# Designing a minibinder against D,D-heptose 1,7-bisphosphate phosphatase

A protein surface that mixes charged and nonpolar side chains poses a problem of balance. Covering a nonpolar group releases ordered water, whereas covering a charge is costly unless the binder supplies a polar partner. Our site, on D,D-heptose 1,7-bisphosphate phosphatase from a Rhodospirillaceae bacterium, is such a surface: a helix displays arginines beside a methionine, and the nearby loops add both acidic and hydrophobic groups.

Target sequence: MKSGGKSGSRLRQNPEASVPVSFSPRGGLFLDRDGVVNVDRGYVHRPDQIEFVPGVFDLGRTAMRLNLPIMVITNQAGIARALYSPAQFHDLMDWMAARFAREGVAIARIEHSPWFPPGLTPPEGSELLAEWVRDSWWRKPGAGMVRRAAMAVGVDPAQSVLVGDRAGDIAAGREAGVRATIQFVPETPSPALDLVPDTPPGPAPDFGADYRCRRHEEVIEILERLYG

The starting design is a helical minibinder of 83 residues: MSEETKKKAKELLSKIDFEKLDKIFKRILKQGLKIVPPDEKVKAFDKSEADEQKKIVYEAIEEMDEEIAEAFLRNIENYLKRR

The predicted pose of the binder on its target:
Amino acid sequence: MKSGGKSGSRLRQNPEASVPVSFSPRGGLFLDRDGVVNVDRGYVHRPDQIEFVPGVFDLGRTAMRLNLPIMVITNQAGIARALYSPAQFHDLMDWMAARFAREGVAIARIEHSPWFPPGLTPPEGSELLAEWVRDSWWRKPGAGMVRRAAMAVGVDPAQSVLVGDRAGDIAAGREAGVRATIQFVPETPSPALDLVPDTPPGPAPDFGADYRCRRHEEVIEILERLYG
Amino acid sequence: MSEETKKKAKELLSKIDFEKLDKIFKRILKQGLKIVPPDEKVKAFDKSEADEQKKIVYEAIEEMDEEIAEAFLRNIENYLKRR
């Protein structure tokens, strides 16, 4: 059964001009969005809801200097829950990419998964759009978005770093075979997923990533060591 | 997939000596094989002779959407130019 081209999540692409495709052994920087790029407040979907994590633009400029294309990889099951539309998501991503560009940072690609996993139940009384319920390897902890972004941008995952604040992020990076995984522990804790069974609030556990960072300055230090 | 992309795939793969793949080229090809889950194609590729490896890579390209197939072919072409 052919499965290529069936992703419902690949509508957001940056121009290919940001990274030469001929540099195949070169790595990139994979970033989760919520909790890493912007403060995670749950189902963020409008520009007025965005609070950028301190240091993220400095991280972006470091990636540019080190010649690491930036790829954003984000689970967006809020689409399946009808909390925002695909069009609203795409408009937010355009706005975000433009904001990074003003800071001297090119986002090479944004990948998202709108898929809601069929083993989970949203809060009582909430909506779930059946058309977006699918067991999908695109959604983290699956590596589909990482692999697709790497292919499109022309980078080697094995030479790349992935930064994420949830277990699924670290698992996706490992499945894709990235050079290093970094668990980011944001100052403002990410909210518990409001799914059944839910995860109680508490300190972020150790997901077994290669590094654990609380500030993007620490991520920058790691990138300098690996690529400097 | 457009006929132009299929034609480019056949042409480009015909230029590859599958009996003499270096380590980097194998990683490039396997990135393409992993795009189309499950990754049984990687296992089959590792066990196969050159003619079957070429067939496996072509079949993987046919299973990709056009954007990704074009990117994969571009990555292959660029590596062939550099080695």

All structures and outcomes here are model-based predictions, and none has been tested by experiment.

The binder initially engages the target mainly through its second and fifth helices. On helix 2, Arg27 and Gln31 bond with the target's Asp156, while Lys34 and Ile35 lie against its Arg147. On helix 5, Ala71 and Phe72 meet the target's Met151. The binder's Asp65 and Glu67 both form salt bridges to the target's Arg148, and also to its Arg10 and Arg109, respectively.

Each round edits the best design so far and is judged against it. Edited positions always belong to the binder.

## Round 1: Ala71Pro/Arg82Gln

Both edits fall in helix 5, where Ala71 rests on the target's Met151 and Arg82 grazes its Ser22.

The variant underperforms in silico and is dropped. The binder shifts, bringing its Ile68 against the target's Ala152. Pro71 only brushes the target's Met151 and Ala152, and Gln82 brushes its Phe23. Proline lacks the amide hydrogen needed for helical hydrogen bonding, making it the likelier culprit, although the edits are not separated.

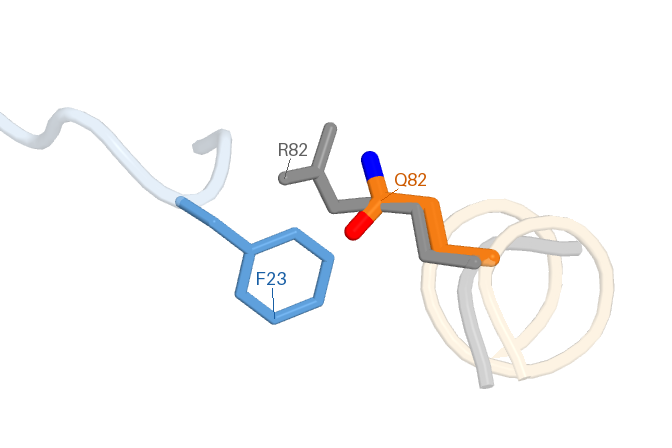
Arg82Gln near the target's Phe23, with the old binder laid onto the new pose; in the close-ups, old side chains are gray, new ones orange and target residues blue. In every panel, a dashed line is a polar contact in that particular model; the text follows the consensus of the predictions, so the two can differ.

## Round 2: Lys34Ile

Lys34, in helix 2, lies against the target's Arg147 despite their like charges. The edit substitutes a neutral, branched side chain.

This design is expected to be a much weaker binder and is discarded. It has no reliable predicted placement, so its contacts cannot explain the loss. Perhaps lysine's flexible chain can lie along the arginine while keeping its charge in water, a shape isoleucine cannot copy.

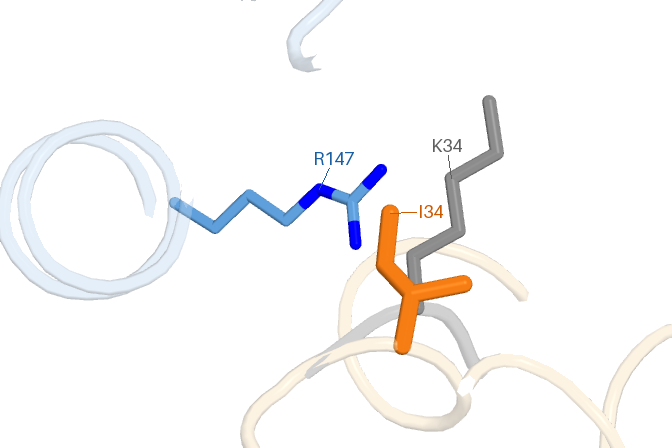
Lys34Ile with the target's Arg147.

## Round 3: Ile28Val/Glu67Gln

Ile28, in helix 2, has no consistent partner on the target. Glu67, in helix 5, forms salt bridges with the target's Arg109 and Arg148.

In silico, the pair underperforms by a wide margin, so the starting design stays. Val28 also finds no partner, and Gln67 keeps only a hydrogen bond to the target's Arg109. As the binder moves, its Ile68 reaches the target's Ala152, but its Arg27 and Lys34 lose the target's Asp156 and Arg147. Removing a negative charge beside arginines is a plausible cause, though the smaller residue at 28 may contribute.

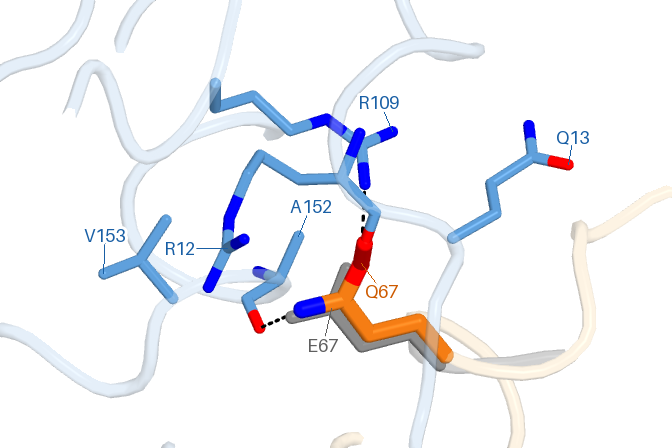
Glu67Gln with target residues including Arg12, Arg109 and Ala152, the old binder laid onto the new pose.

## Round 4: Arg74Met

Arg74, in helix 5, makes only glancing contact with the target's Ala152. Methionine keeps a long chain but carries no charge.

A weaker binder is expected, and the edit is not kept. The binder changes position, and Met74 has no lasting contact with the target. So little is lost locally that the contacts offer no clear explanation.

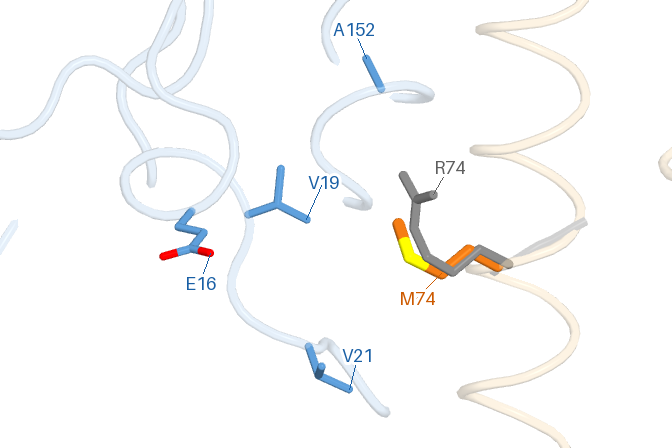
Arg74Met with the target's Glu16, Val19, Val21 and Ala152.

## Round 5: Gln31Phe/Ile35Val

These positions are one turn apart on helix 2. Gln31 hydrogen-bonds to the target's Asp156 and touches its Pro157, while Ile35 lies against its Arg147 and Arg148.

The variant outperforms the starting design in silico and becomes the best design so far. In an adjusted pose, Phe31 nestles among the target's Arg147, Ala150, Met151 and Pro157, and Val35 meets its Arg147 and Met151. Covering this largely nonpolar patch with a ring probably repays the lost hydrogen bond. The smaller valine may help the helix settle, but neither edit can be credited alone.

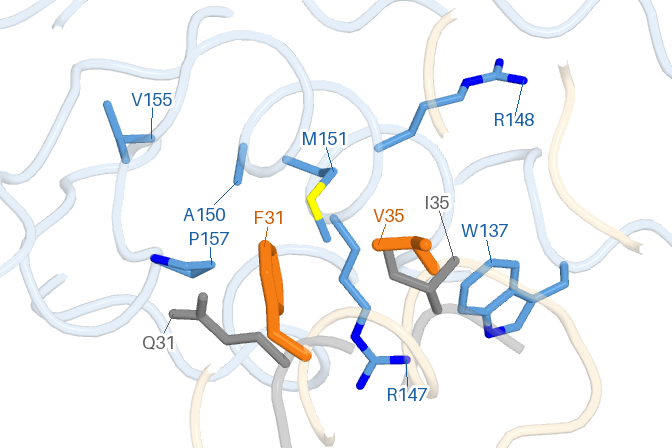
Gln31Phe/Ile35Val with target residues including Arg147, Ala150, Met151 and Pro157.

## Round 6: Arg27Lys

In the new pose, Arg27 of helix 2 merely skims the target's Pro25. The edit preserves its positive charge.

The two designs are about level in silico, and arginine is retained. Lys27 forms a salt bridge with the target's Asp156, and the binder's Ile28 reaches the target's Phe23. These gains bring no clear benefit, perhaps because an exposed ion pair earns little more than it costs to displace water.

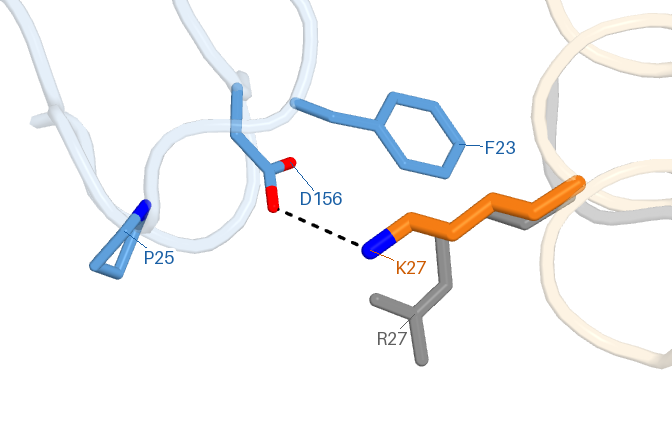
Arg27Lys with the target's Phe23, Pro25 and Asp156.

## Round 7: Ile68Ser

Ile68, in helix 5, leans on the target's Arg148. Serine is smaller and polar.

The result is expected to be a far weaker binder, so isoleucine stays. Ser68 hardly reaches the target's Arg148 and Met151, and the binder shifts so that its Ala71 meets the target's Ala152. Arginine has a hydrocarbon stem as well as a charged tip, and isoleucine probably covers that stem in a way serine cannot.

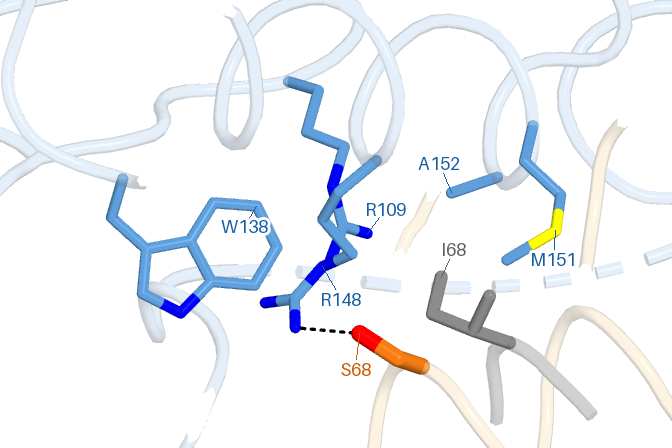
Ile68Ser with target residues including Arg148, Met151 and Ala152.

## Round 8: Phe31Tyr/Gly32Phe

In helix 2, Phe31 occupies the patch formed by the target's Arg147, Ala150, Met151 and Pro157. Its neighbor Gly32 just skirts the target's Met151.

This combination underperforms severely in silico and is set aside. No dependable binding arrangement emerges, leaving the cause uncertain. The tyrosine hydroxyl might be buried without a partner, or a ring at 32 might demand space that glycine leaves free.

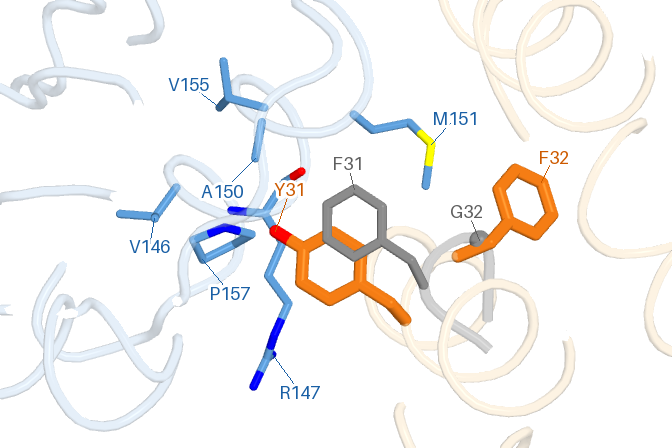
Phe31Tyr/Gly32Phe with target residues including Arg147, Ala150, Met151 and Pro157.

## Round 9: Arg27Tyr/Asn78Gly

Both original residues make light contacts: Arg27, in helix 2, with the target's Pro25, and Asn78, in helix 5, with its Val21.

Much weaker binding is expected, and neither edit is carried forward. Tyr27 lies against the target's Phe23, but Gly78 has no regular partner. The binder moves, and its Asp39 loses a salt bridge to the target's Arg147. Glycine may loosen the helix, or position 27 may need the positive charge that arginine and lysine share.

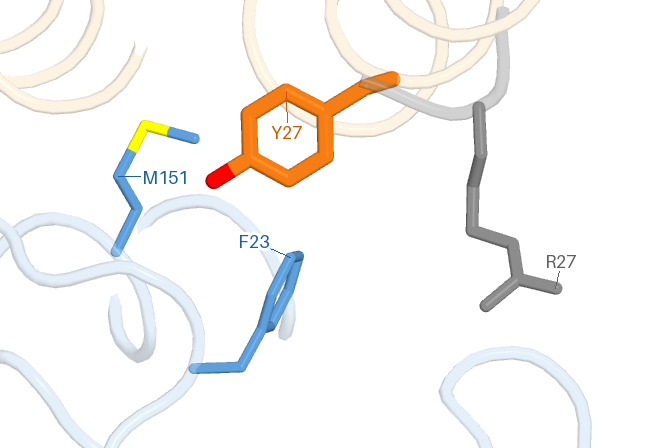
Arg27Tyr with the target's Phe23 and Met151, the old binder laid onto the new pose.

## Round 10: Phe31Leu/Phe72Leu

Phe31 of helix 2 and Phe72 of helix 5 both touch the target's Met151, with Phe31 also covering its Arg147, Ala150 and Pro157.

The leucine variant underperforms in silico, so both rings remain. Each leucine keeps its predecessor's partners, but the binder's Val35 loses the target's Met151, and its Lys34 comes close to the like charge of the target's Arg147. The binder's Ile24 gains contact with the target's Pro25, and its Asn75 bonds to the target's Met151 backbone, without making up the difference. Aromatic rings often pair well with methionine sulfur, and leucine may cover the same surface less fully at one or both positions.

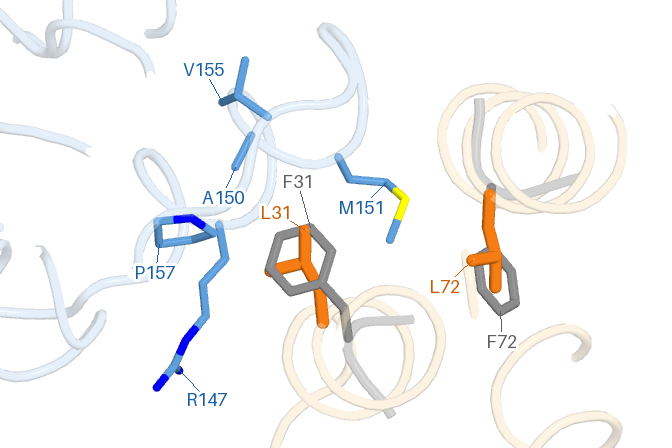
Phe31Leu/Phe72Leu with target residues including Arg147, Ala150, Met151 and Pro157.

## Round 11: Ala71Leu

The methyl group of Ala71, in helix 5, sits against the target's Met151. Leucine adds nonpolar bulk there.

The design is expected to be a far weaker binder and is rejected. It cannot be placed on the target with any certainty. One possible reason is that a branched side chain does not fit where the helix approaches the methionine so closely.

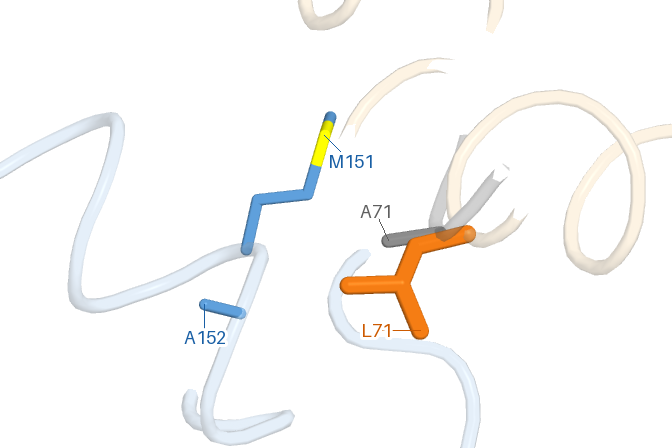
Ala71Leu with the target's Met151 and Ala152.

## Round 12: Phe72Val/Asn75His

On neighboring turns of helix 5, Phe72 contacts the target's Met151 and Asn75 its Val21.

The variant underperforms heavily in silico, leaving the best design so far unchanged. Val72 still meets the target's Met151, which His75 only grazes, and a shift brings the binder's Ile28 onto the target's Phe23. As in round 10, losing the ring at 72 accompanies a decline, but valine's low helix propensity or the histidine could also be responsible.

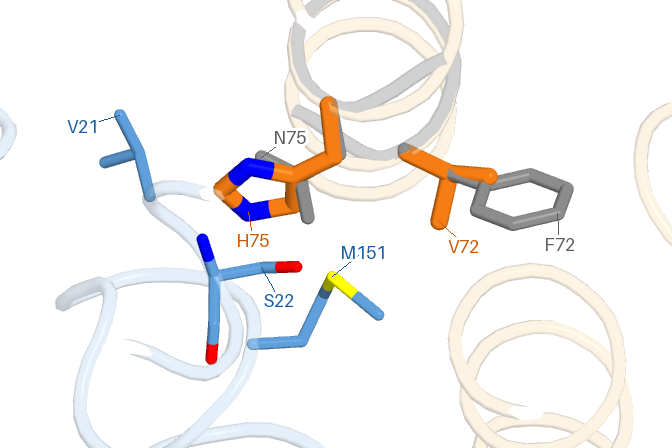
Phe72Val/Asn75His with the target's Val21, Ser22 and Met151, the old binder laid onto the new pose.

## Round 13: Asn75Leu

Asn75, in helix 5, rests against the target's Val21. Leucine is similar in size but nonpolar.

This variant is expected to be a much stronger binder and becomes the best design so far. Leu75 lies against the target's Phe23, and the binder's Ile68 adds contact with the target's Ala152. The gain comes even though the binder's Asp39 loses its salt bridge to the target's Arg147 and its Lys34 draws near that positive charge. Leucine probably suits the aromatic surface better than the polar asparagine or histidine does, and it also favors helix formation.

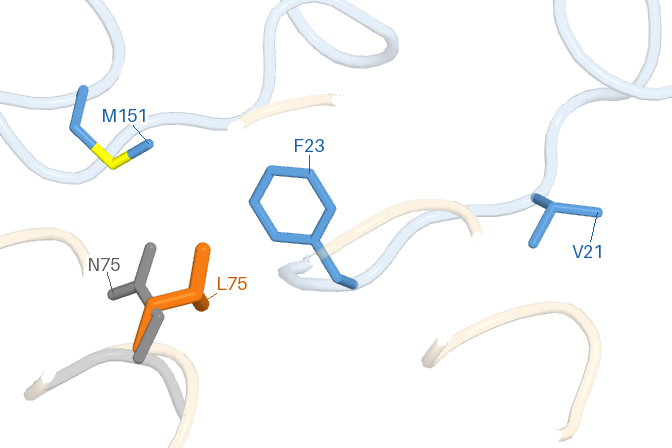
Asn75Leu with the target's Val21, Phe23 and Met151.

## Round 14: Val35Asp/Ala71Ile

Val35, in helix 2, touches the target's Arg147 and Met151. Ala71, in helix 5, touches the same methionine.

In silico, the design underperforms drastically and is abandoned. No trustworthy complex is predicted. Aspartate could in principle pair with the arginine, but here it may bury a charge beside methionine. Isoleucine may also crowd position 71, as proposed for leucine, so the blame cannot be divided.

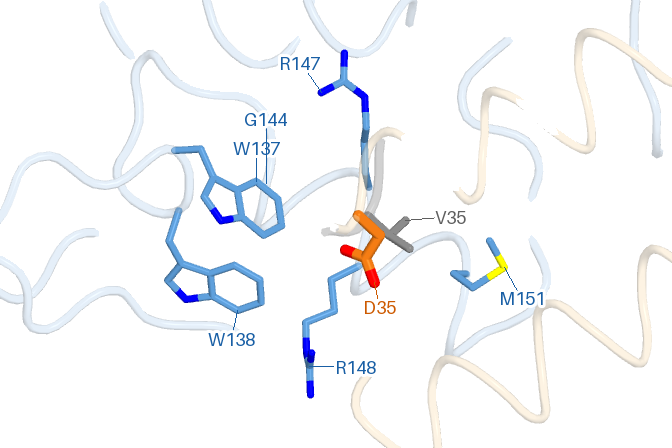
Val35Asp with target residues including Arg147, Arg148 and Met151, the variant laid onto the earlier design's pose.

## Round 15: Ala71Glu/Arg82Leu

In helix 5, Ala71 rests on the target's Met151, while Arg82 now lightly touches its Phe23.

The variant is expected to be a weaker binder and is not adopted. Glu71 contacts the target's Met151 and Ala152, whereas Leu82 makes no persistent contact. Glutamate's flexible stem evidently can be accommodated, but its charge gains no salt bridge and may be costly on this nonpolar surface. The edit at 82 may also contribute.

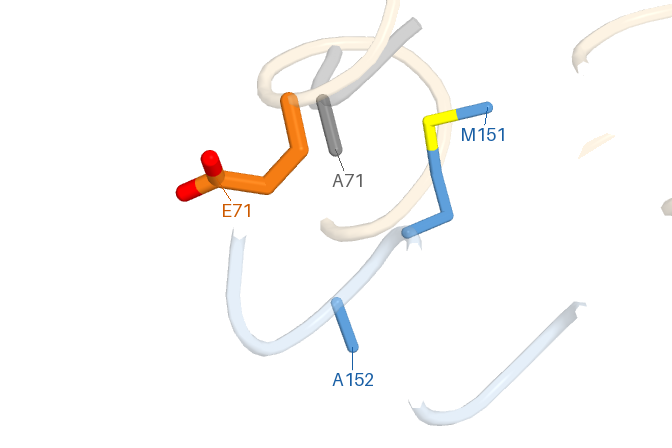
Ala71Glu with the target's Met151 and Ala152.

## The resulting design

The best design overall comes from round 13 and carries Gln31Phe/Ile35Val/Asn75Leu. It outperforms the starting design by a wide margin in silico, and its interface is predicted with confidence.

Final sequence: MSEETKKKAKELLSKIDFEKLDKIFKRILKFGLKVVPPDEKVKAFDKSEADEQKKIVYEAIEEMDEEIAEAFLRLIENYLKRR

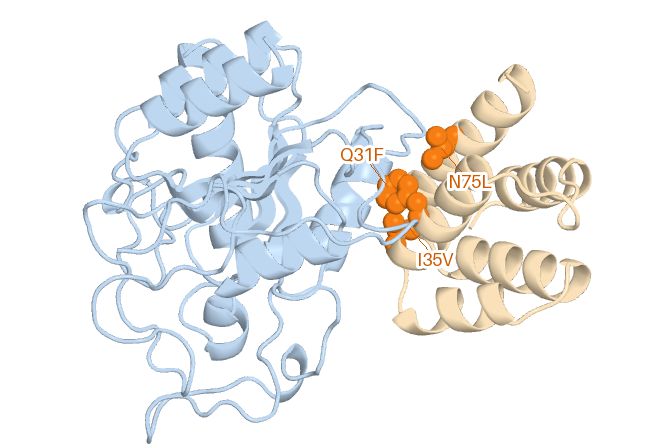
The whole final complex, with the target pale blue, the binder pale orange and the side chains that differ from the start as orange spheres.

## What this target wants from a binder

The predictions favor a nonpolar center built around the target's Met151 and Phe23. The binder's Phe31 spans both and also covers the target's Arg147, Ala150 and Pro157. Around the methionine, the favored binder residues are a compact Val35, a small Ala71 and an aromatic Phe72, with Ile68 covering the target's adjacent Arg148 and Ala152. Leu75, the only edit shown to help on its own, joins the binder's Ile24 and Ile28 against the target's Phe23.

At the rim, the predictions favor keeping charged side chains. The binder's Asp65 and Glu67 pair with the target's Arg148 and Arg109, respectively. Arginine at binder position 27 pairs with the target's Asp156, and lysine did about as well when tried. The binder's Pro37 adds contact with the target's Trp137.

The predictions argue against serine at binder position 68, leucine at 71, and replacing Lys34 or Arg74 with the nonpolar residues tried. Evidence from paired edits is less certain, but it cautions against losing the rings at 31 and 72, adding bulk at 32, placing acids at 35 or 71, neutralizing 67, and putting proline or glycine into helix 5. Hydrophobic side chains are favored where they fit an existing nonpolar surface without crowding it.